The binder covers a patch of strands and loops on the head-tail adaptor protein from Massilia, where charged side chains lie beside aliphatic and aromatic ones. It is an antibody Fv, with heavy (HC) and light (LC) chains each numbered sequentially. Residues without a chain label belong to the target.

Target: MAAPFKCDEKVTVQRRTTVTDPDSGVELDDWIDFLVRYWAHVQDTLPSRSESTKNGMHMATQPARMRMQAAAAVNTEMRVILHSRGDRVAQIISGPAMLDDRVHYEFMIEGFKHG

Starting design: VH: EVKLVESGGGLVKPGGSLKLSCAASGFTFSDYEMSWVRQTPEKRLEWVATISQDGTITYSLDSVKGRFTFFRDNARNTLYLQMSSLRSEDTAMYFCSRLLAKYGLLYWGQGTLVTVSS VL: DVLMTQTPLSLPVGLGDQASISCRSSQSLEGENGNYLLEWYLQKPGQSPKLLIYKASNRLSGVPDRFSGSGSGTDFTLKISRVEAEDLGVYYCFQDFGEPPTFGGGTKLEIK

Structure prediction before any mutation:
């Protein structure tokens, strides 16, 4: 008897903030921590059969499914640092979706690799 | 200057209750996750719990679940630990600490002593 | 739980000597590209613990360069190249990859 998945990877979720430079009036983007060293389940999924092309180059994606305890307002404007994977950064591309256990949210996340 | 000051410790009998506080200053408290760490009389350190910036998520040792409640009041820059059903093994110096993704437990308070003894 | 075993438990050294403290985990802490959520803390007598080393090998700003951390997988080492009197205290390693996060049992550095 076991849970259908385990949240056994440490991640950090980051959100954007903007600050206005008071001298120039230019808004500057920055990433700040939102959930720090938080437990998640991250399962790589097979790349889409249609690989994305960007600026005339083929880019292979690294899609994954991420699950974590439902509570904070994690959303698709945020990014994830995967501490078990060399602090690799992935974008949150969809979610949150509440799982049937009413405890966890599911997200789709995606990084890129050259290929 | 980052400053964390714990209070509320004392002597309590087994089964008793205490409420610990951690007053924070010198930083934007609501931007940081906070942790409780305790040090036993044998000088062993144990992580006890971590609470998210808005207080909506807590993660704690299984041995304290159901007995310890963790919460924060961001308007008062204060972290709280409500302890109940205390046991002798809960005897420790309790520290609060600020958690950062890059650095871990970067700043620590001075600690407050909890002694559970008949 | 991930057990963090520190050796030695007590380390008497002379001033100016090199000290080496070992921390071994019961499970690999290794992620891709060698990143680790492993820190070293020093608790001086009568004080709270203070961070020295983060991500196994990076010194916190203000920590003297005589401190160095190294290691991978299950074996991590903190070295002090020239021990000074101010280095007295108890050193702890801490891992935050396994659930729950755990500290080592501590190594007391004593100046003779």
């Amino acid at each position: 008897m076991a849970a259908p998945f385990k949240c056994d990877e440490k991640v950090t979720v980051q959100r954007r903030t903007t600050v206005t430079d008071p001298d120039s009036g230019v808004e500057l983007d920055d990433w700040i921590d939102f959930l720090v060293r938080y437990w998640a389940h991250v399962q790589d999924t097979l790349p889409s059969r249609s690989e994305s092309t960007k600026n005339g180059m083929h880019m292979a994606t690294q899609p994954a499914r991420m699950r974590m305890q439902a509570a904070a307002a994690v959303n698709t404007e945020m990014r994830v640092i995967l501490h078990s994977r060399g602090d690799r950064v992935a974008q949150i591309i969809s979610g949150p979706a509440m799982l049937d256990d009413r405890v966890h949210y599911e997200f789709m996340i995606e990084g890129f690799k050259h290929g | 200057e980052v400053k964390l000051v714990e209070s509320g410790g004392g002597l309590v009998k087994p089964g008793g209750s205490l409420k610990l506080s951690c007053a924070a200053s010198g930083f934007t408290f609501s931007d940081y996750e906070m942790s409780w760490v305790r040090q036993t009389p044998e000088k062993r350190l144990e992580w006890v719990a971590t609470i998210s910036q808005d207080g909506t998520i807590t993660y704690s040792l299984d041995s304290v679940k159901g007995r310890f409640t963790f919460f924060r009041d961001n308007a008062r820059n204060t972290l709280y630990l409500q302890m109940s059903s205390l046991r002798s093994e809960d005897t420790a110096m309790y520290f609060c600490s600020r958690l950062l993704a890059k650095y871990g437990l970067l700043y620590w308070g001075q600690g407050t002593l909890v002694t559970v003894s008949s | 739980d991930v057990l963090m075993t520190q050796t030695p438990l007590s380390l008497p050294v002379g001033l100016g000597d090199q000290a080496s403290i070992s921390c071994r985990s019961s499970q690999s802490l290794e992620g891709e590209n060698g990143n680790y959520l492993l820190e070293w803390y020093l608790q001086k007598p009568g004080q709270s613990p203070k961070l020295l080393i983060y991500k196994a090998s990076n010194r916190l700003s203000g920590v003297p360069d005589r401190f160095s951390g190294s290691g991978s997988g299950t074996d991590f080492t903190l070295k002090i190249s020239r021990v000074e009197a101010e280095d007295l205290g108890v050193y702890y390693c801490f891992q935050d990859f396994g659930e729950p996060p755990t500290f080592g049992g501590g190594t007391k550095l004593e100046i003779k």

Nothing here is measured in a lab: every structure and outcome comes from computation.

## Mutant 1

Together, HC L100->I, HC A101->G and HC G104->S are predicted to impair binding severely. In the starting design, HC A101 rests against target T12 and hydrogen-bonds to R37 through its backbone, while the other two only graze the target. The mutant has no reliable pose. Glycine may loosen CDR-H3, but its effect is not isolated.

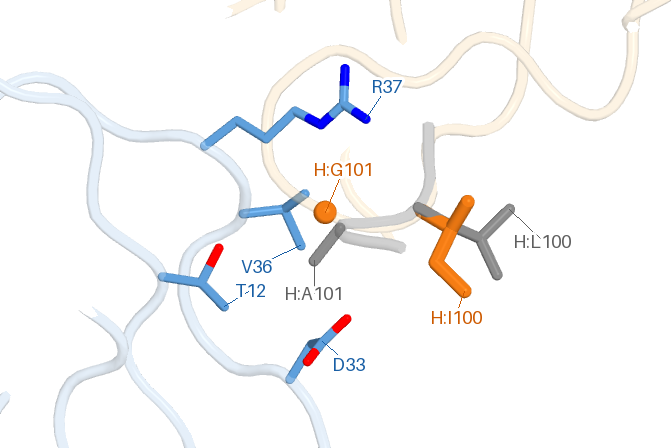
HC A101->G and HC L100->I are overlaid on the earlier pose near T12, V36 and R37, with old side chains gray, new ones orange and target residues blue. Throughout, dashed lines are the polar contacts of just the one model drawn; a bond that most other predictions lack is treated as absent in the text.

## Mutant 2

A large loss of predicted binding follows HC E33->Q, HC L99->K and HC A101->F. HC E33 and HC L99 both lie against target V36, and the new complex cannot be placed with confidence. Lysine may suit that nonpolar neighbor poorly, or phenylalanine may crowd T12.

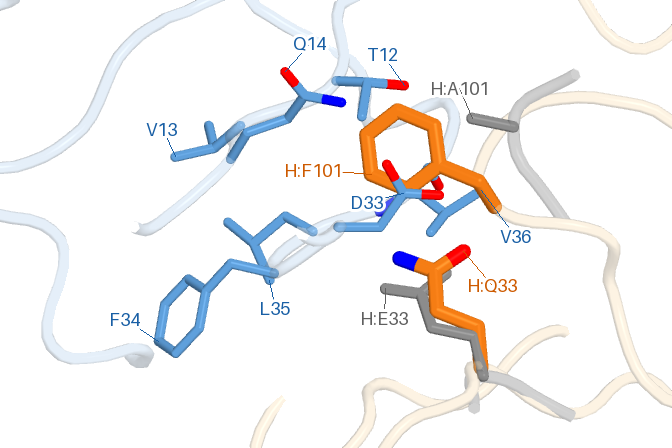
HC A101->F and HC E33->Q are overlaid on the earlier pose near T12, L35 and V36.

## Mutant 3

LC F97->D is predicted to improve binding. The CDR-L3 phenylalanine sat against target H83 and S84, whereas the aspartate only brushes K10 and W39. LC E30 now reaches S84, and LC E32 loses its backbone hydrogen bond there. An acid may be favorable near K10, though no salt bridge appears. This becomes the best design so far.

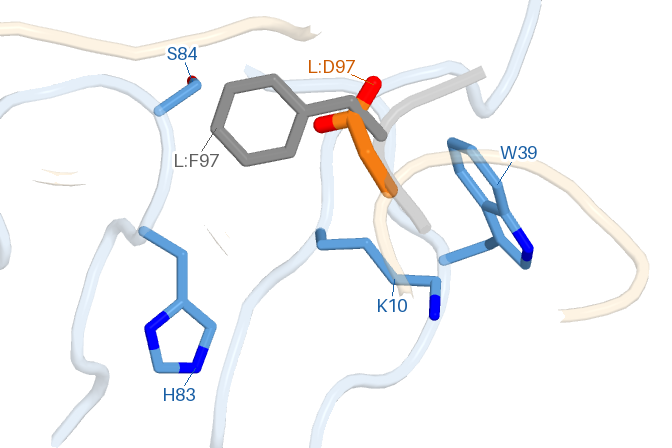
LC F97->D is shown with K10, W39, H83 and S84.

## Mutant 4

Combining HC T28->F, HC L99->N and LC L37->V is predicted to impair binding greatly. HC T28 had no stable contact, but HC L99 covered target V36, and LC L37 lay against K10, R37 and H83. No dependable pose emerges. Losing either leucine could leave a gap.

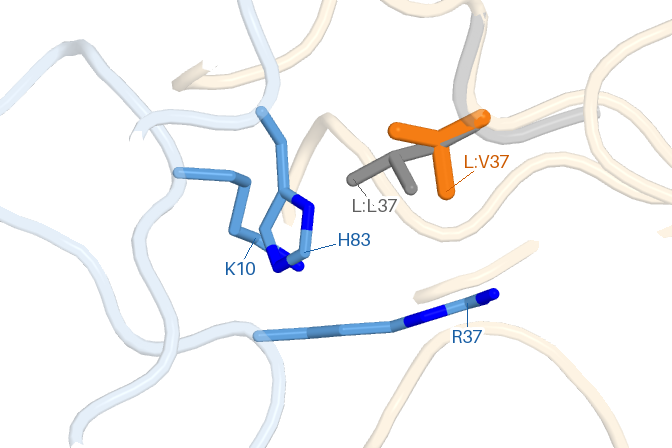
LC L37->V is overlaid on the earlier pose beside K10, R37 and H83.

## Mutant 5

With HC D31->R, LC G31->S and LC D96->G, predicted binding falls sharply. The first two positions were peripheral, whereas LC D96 formed salt bridges with target K10 and R37. The pose becomes uncertain, plausibly because those positive charges lose a partner.

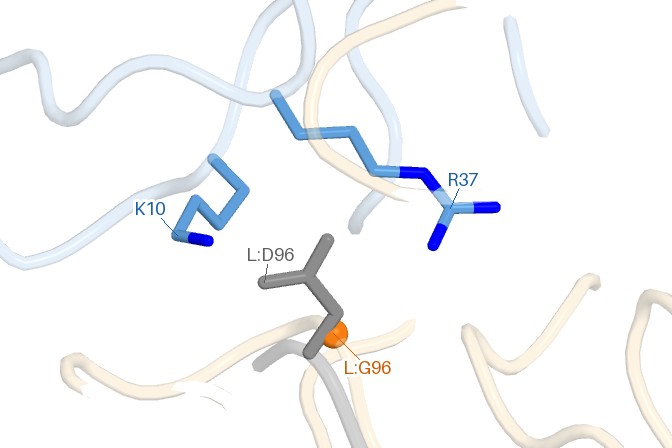
LC D96->G is overlaid on the earlier pose beside K10 and R37.

## Mutant 6

HC F27->M, LC E32->L and LC L37->V together are predicted to impair binding heavily. HC F27 made no lasting contact, while LC E32 leaned on target R85 and paired with R88. Leucine cannot form that salt bridge, and LC L37 is shortened again. Without a trustworthy pose, the cause stays open.

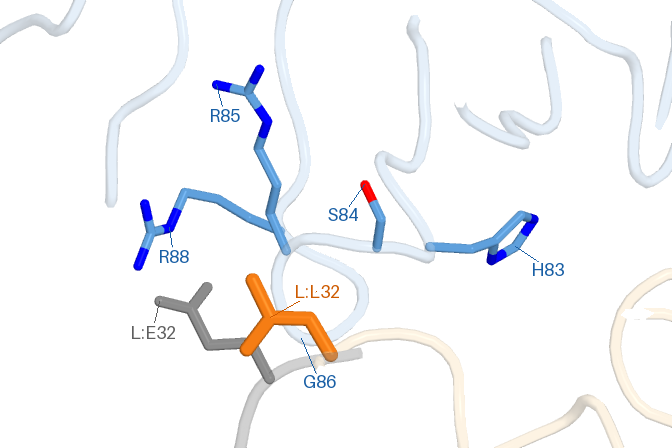
LC E32->L is shown near R85, G86 and R88.

## Mutant 7

On its own, LC D96->M is predicted to impair binding drastically. Methionine cannot replace the salt bridges to target K10 and R37, and no convincing pose remains. This single replacement suggests that the basic pair needs an acid here, which could also account for mutant 5.

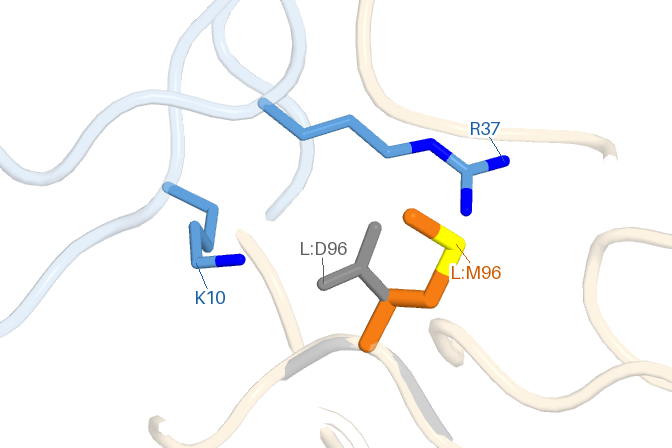
LC D96->M is overlaid on the earlier pose beside K10 and R37.

## Mutant 8

LC E30->H leaves predicted binding about the same. Histidine sits against target S84 as glutamate did, so this CDR-L1 contact apparently needs no negative charge. The best design so far keeps its glutamate.

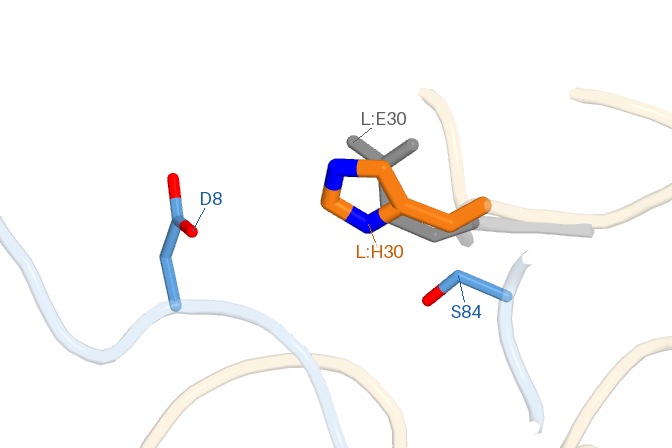
LC E30->H is shown with D8 and S84.

## Mutant 9

The replacements HC Y59->V, HC K102->Y and LC K55->R are predicted to impair binding substantially. HC position 59 has no stable contact before or after. The new tyrosine meets target I81 and D87, and HC T56 gains a hydrogen bond to the A71 backbone. Arginine keeps the lysine's salt bridge to D87 but not its close packing. These contacts do not explain so large a loss.

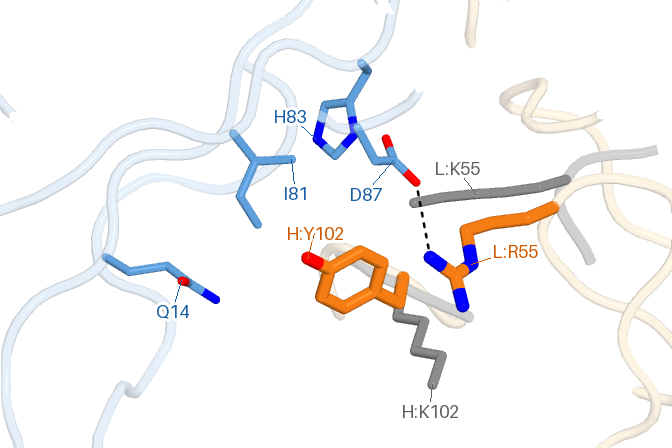
HC K102->Y and LC K55->R are shown near I81, H83 and D87.

## Mutant 10

A large gain in predicted binding comes with HC E33->W, HC L100->D and LC E30->H. The CDR-H1 glutamate touched target V36 and hydrogen-bonded to its backbone. Tryptophan spreads across L35, V36 and Y38 and bonds to the F34 backbone, although HC Q53 and LC D96 lose some contact. HC position 100 still only skims the target, and LC position 30 stays on S84.

The indole plausibly suits this nonpolar patch, offering both a broad ring and a hydrogen-bond donor, but its effect cannot be separated from the other replacements. All three are carried into the new best design so far.

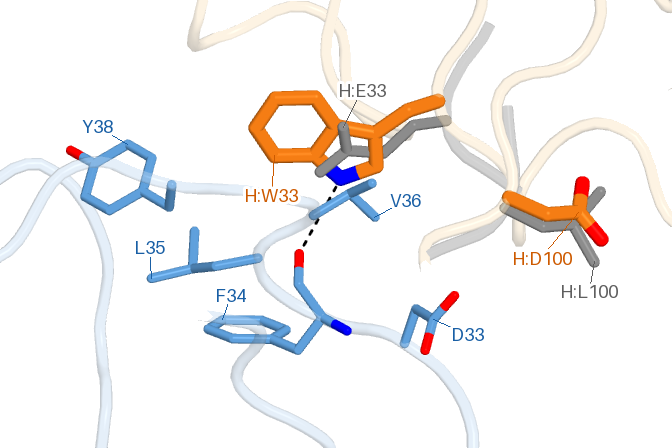
HC E33->W and HC L100->D are shown with F34, L35, V36 and Y38.

## Mutant 11

HC Y103->D, LC G31->D and LC D96->Y are predicted to impair binding severely. The first two positions had only glancing contacts, and the mutant yields no reliable pose. Removing the acid that faces target K10 and R37 is the likeliest cause, as in mutant 7.

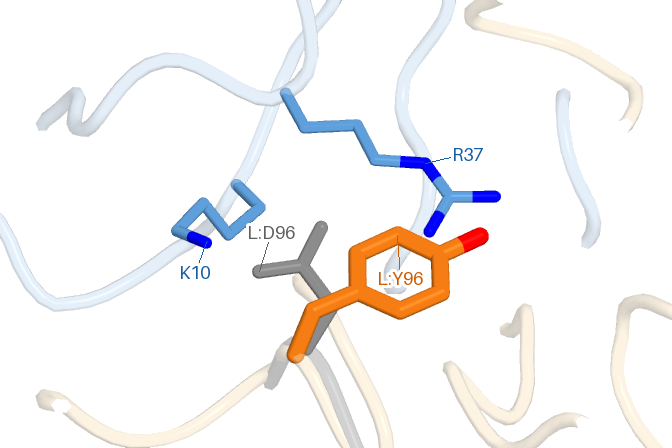
LC D96->Y is overlaid on the earlier pose beside K10 and R37.

## Mutant 12

Predicted binding drops steeply with HC A101->V, LC H30->Y and LC L37->I. Valine keeps the backbone bond to target R37 but loses the one to D33, now pressing against that residue. Tyrosine loosens the S84 contact, while isoleucine keeps the leucine's partners. LC K55 packs less closely with D87, and new bonds from HC Q53 and LC N35 do not compensate. A branched side chain may fit CDR-H3 poorly, though this is not isolated.

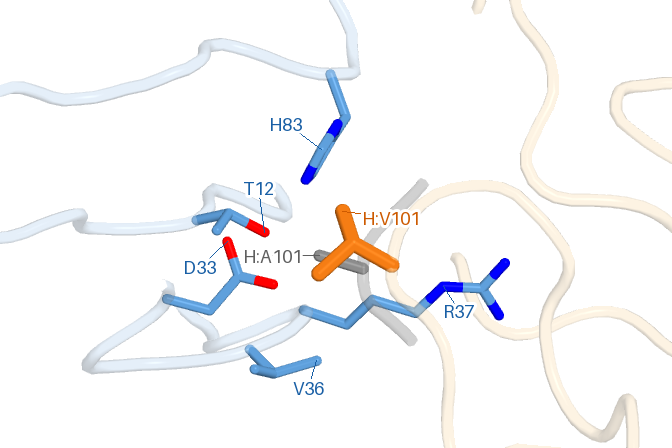
HC A101->V is shown with T12, D33, V36 and R37.

## Mutant 13

HC L99->Y makes little difference to predicted binding. Tyrosine keeps the contact with target V36, extends to R37 and hydrogen-bonds to K10, while HC K102 gains a backbone bond to R37. The site seems to have room for a ring, but the added contacts bring no clear benefit, and leucine stays.

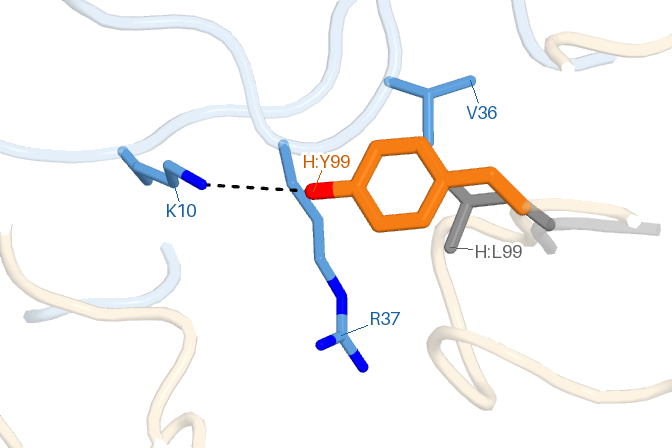
HC L99->Y is shown with K10, V36 and R37.

## Mutant 14

Taken together, HC W33->Q, HC I57->V and LC E32->S are predicted to impair binding strongly. Glutamine retreats to target V36, giving up L35, Y38 and the bond to F34, a bond HC Q53 also loses. Valine still meets Y38 and A71, and serine trades contact with R85 for a bond to the G86 backbone. Despite new contacts at W39 and R37, the loss fits a role for the tryptophan without proving it.

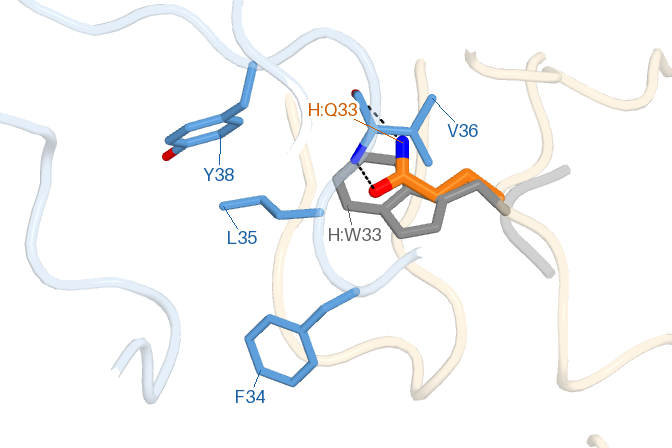
HC W33->Q is shown with F34, L35, V36 and Y38.

## What the predictions favor

The best design overall is mutant 10, which carries HC E33->W, HC L100->D, LC E30->H and LC F97->D. Its modelled interface is confident, and it is predicted to bind far better than the start.

Final design: VH: EVKLVESGGGLVKPGGSLKLSCAASGFTFSDYWMSWVRQTPEKRLEWVATISQDGTITYSLDSVKGRFTFFRDNARNTLYLQMSSLRSEDTAMYFCSRLDAKYGLLYWGQGTLVTVSS VL: DVLMTQTPLSLPVGLGDQASISCRSSQSLHGENGNYLLEWYLQKPGQSPKLLIYKASNRLSGVPDRFSGSGSGTDFTLKISRVEAEDLGVYYCFQDDGEPPTFGGGTKLEIK

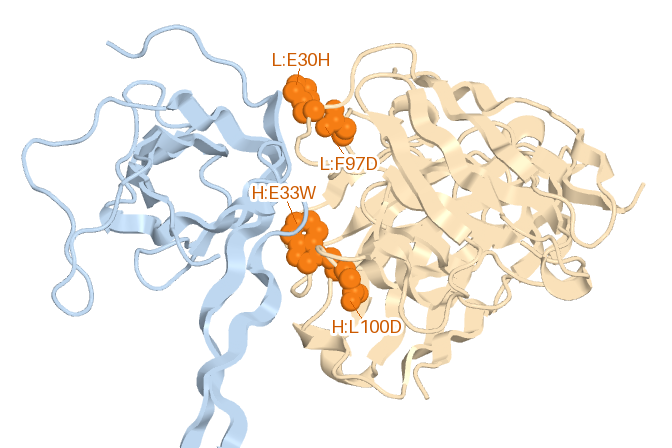
The final complex shows the target in pale blue, the binder in pale orange and the side chains that differ from the start as orange spheres.

The predictions favor acids facing target K10 and R37, with LC D96 bridging both and LC E39 pairing with R37. Aspartate is also preferred to phenylalanine at LC position 97. Nearby, the best design keeps LC L37 against the basic pair and H83, and LC K55 opposite D87.

The stretch from target F34 to Y38 appears to favor nonpolar cover with backbone hydrogen bonds, supplied by HC W33, HC Q53, HC I57 and a small HC A101. HC position 99 accepts leucine or tyrosine, and LC position 30 accepts glutamate or histidine.

Above all, avoid removing the acid at LC position 96. Replacing HC A101, HC W33, LC E32 or LC L37 also looks risky, though that evidence comes only from combined replacements.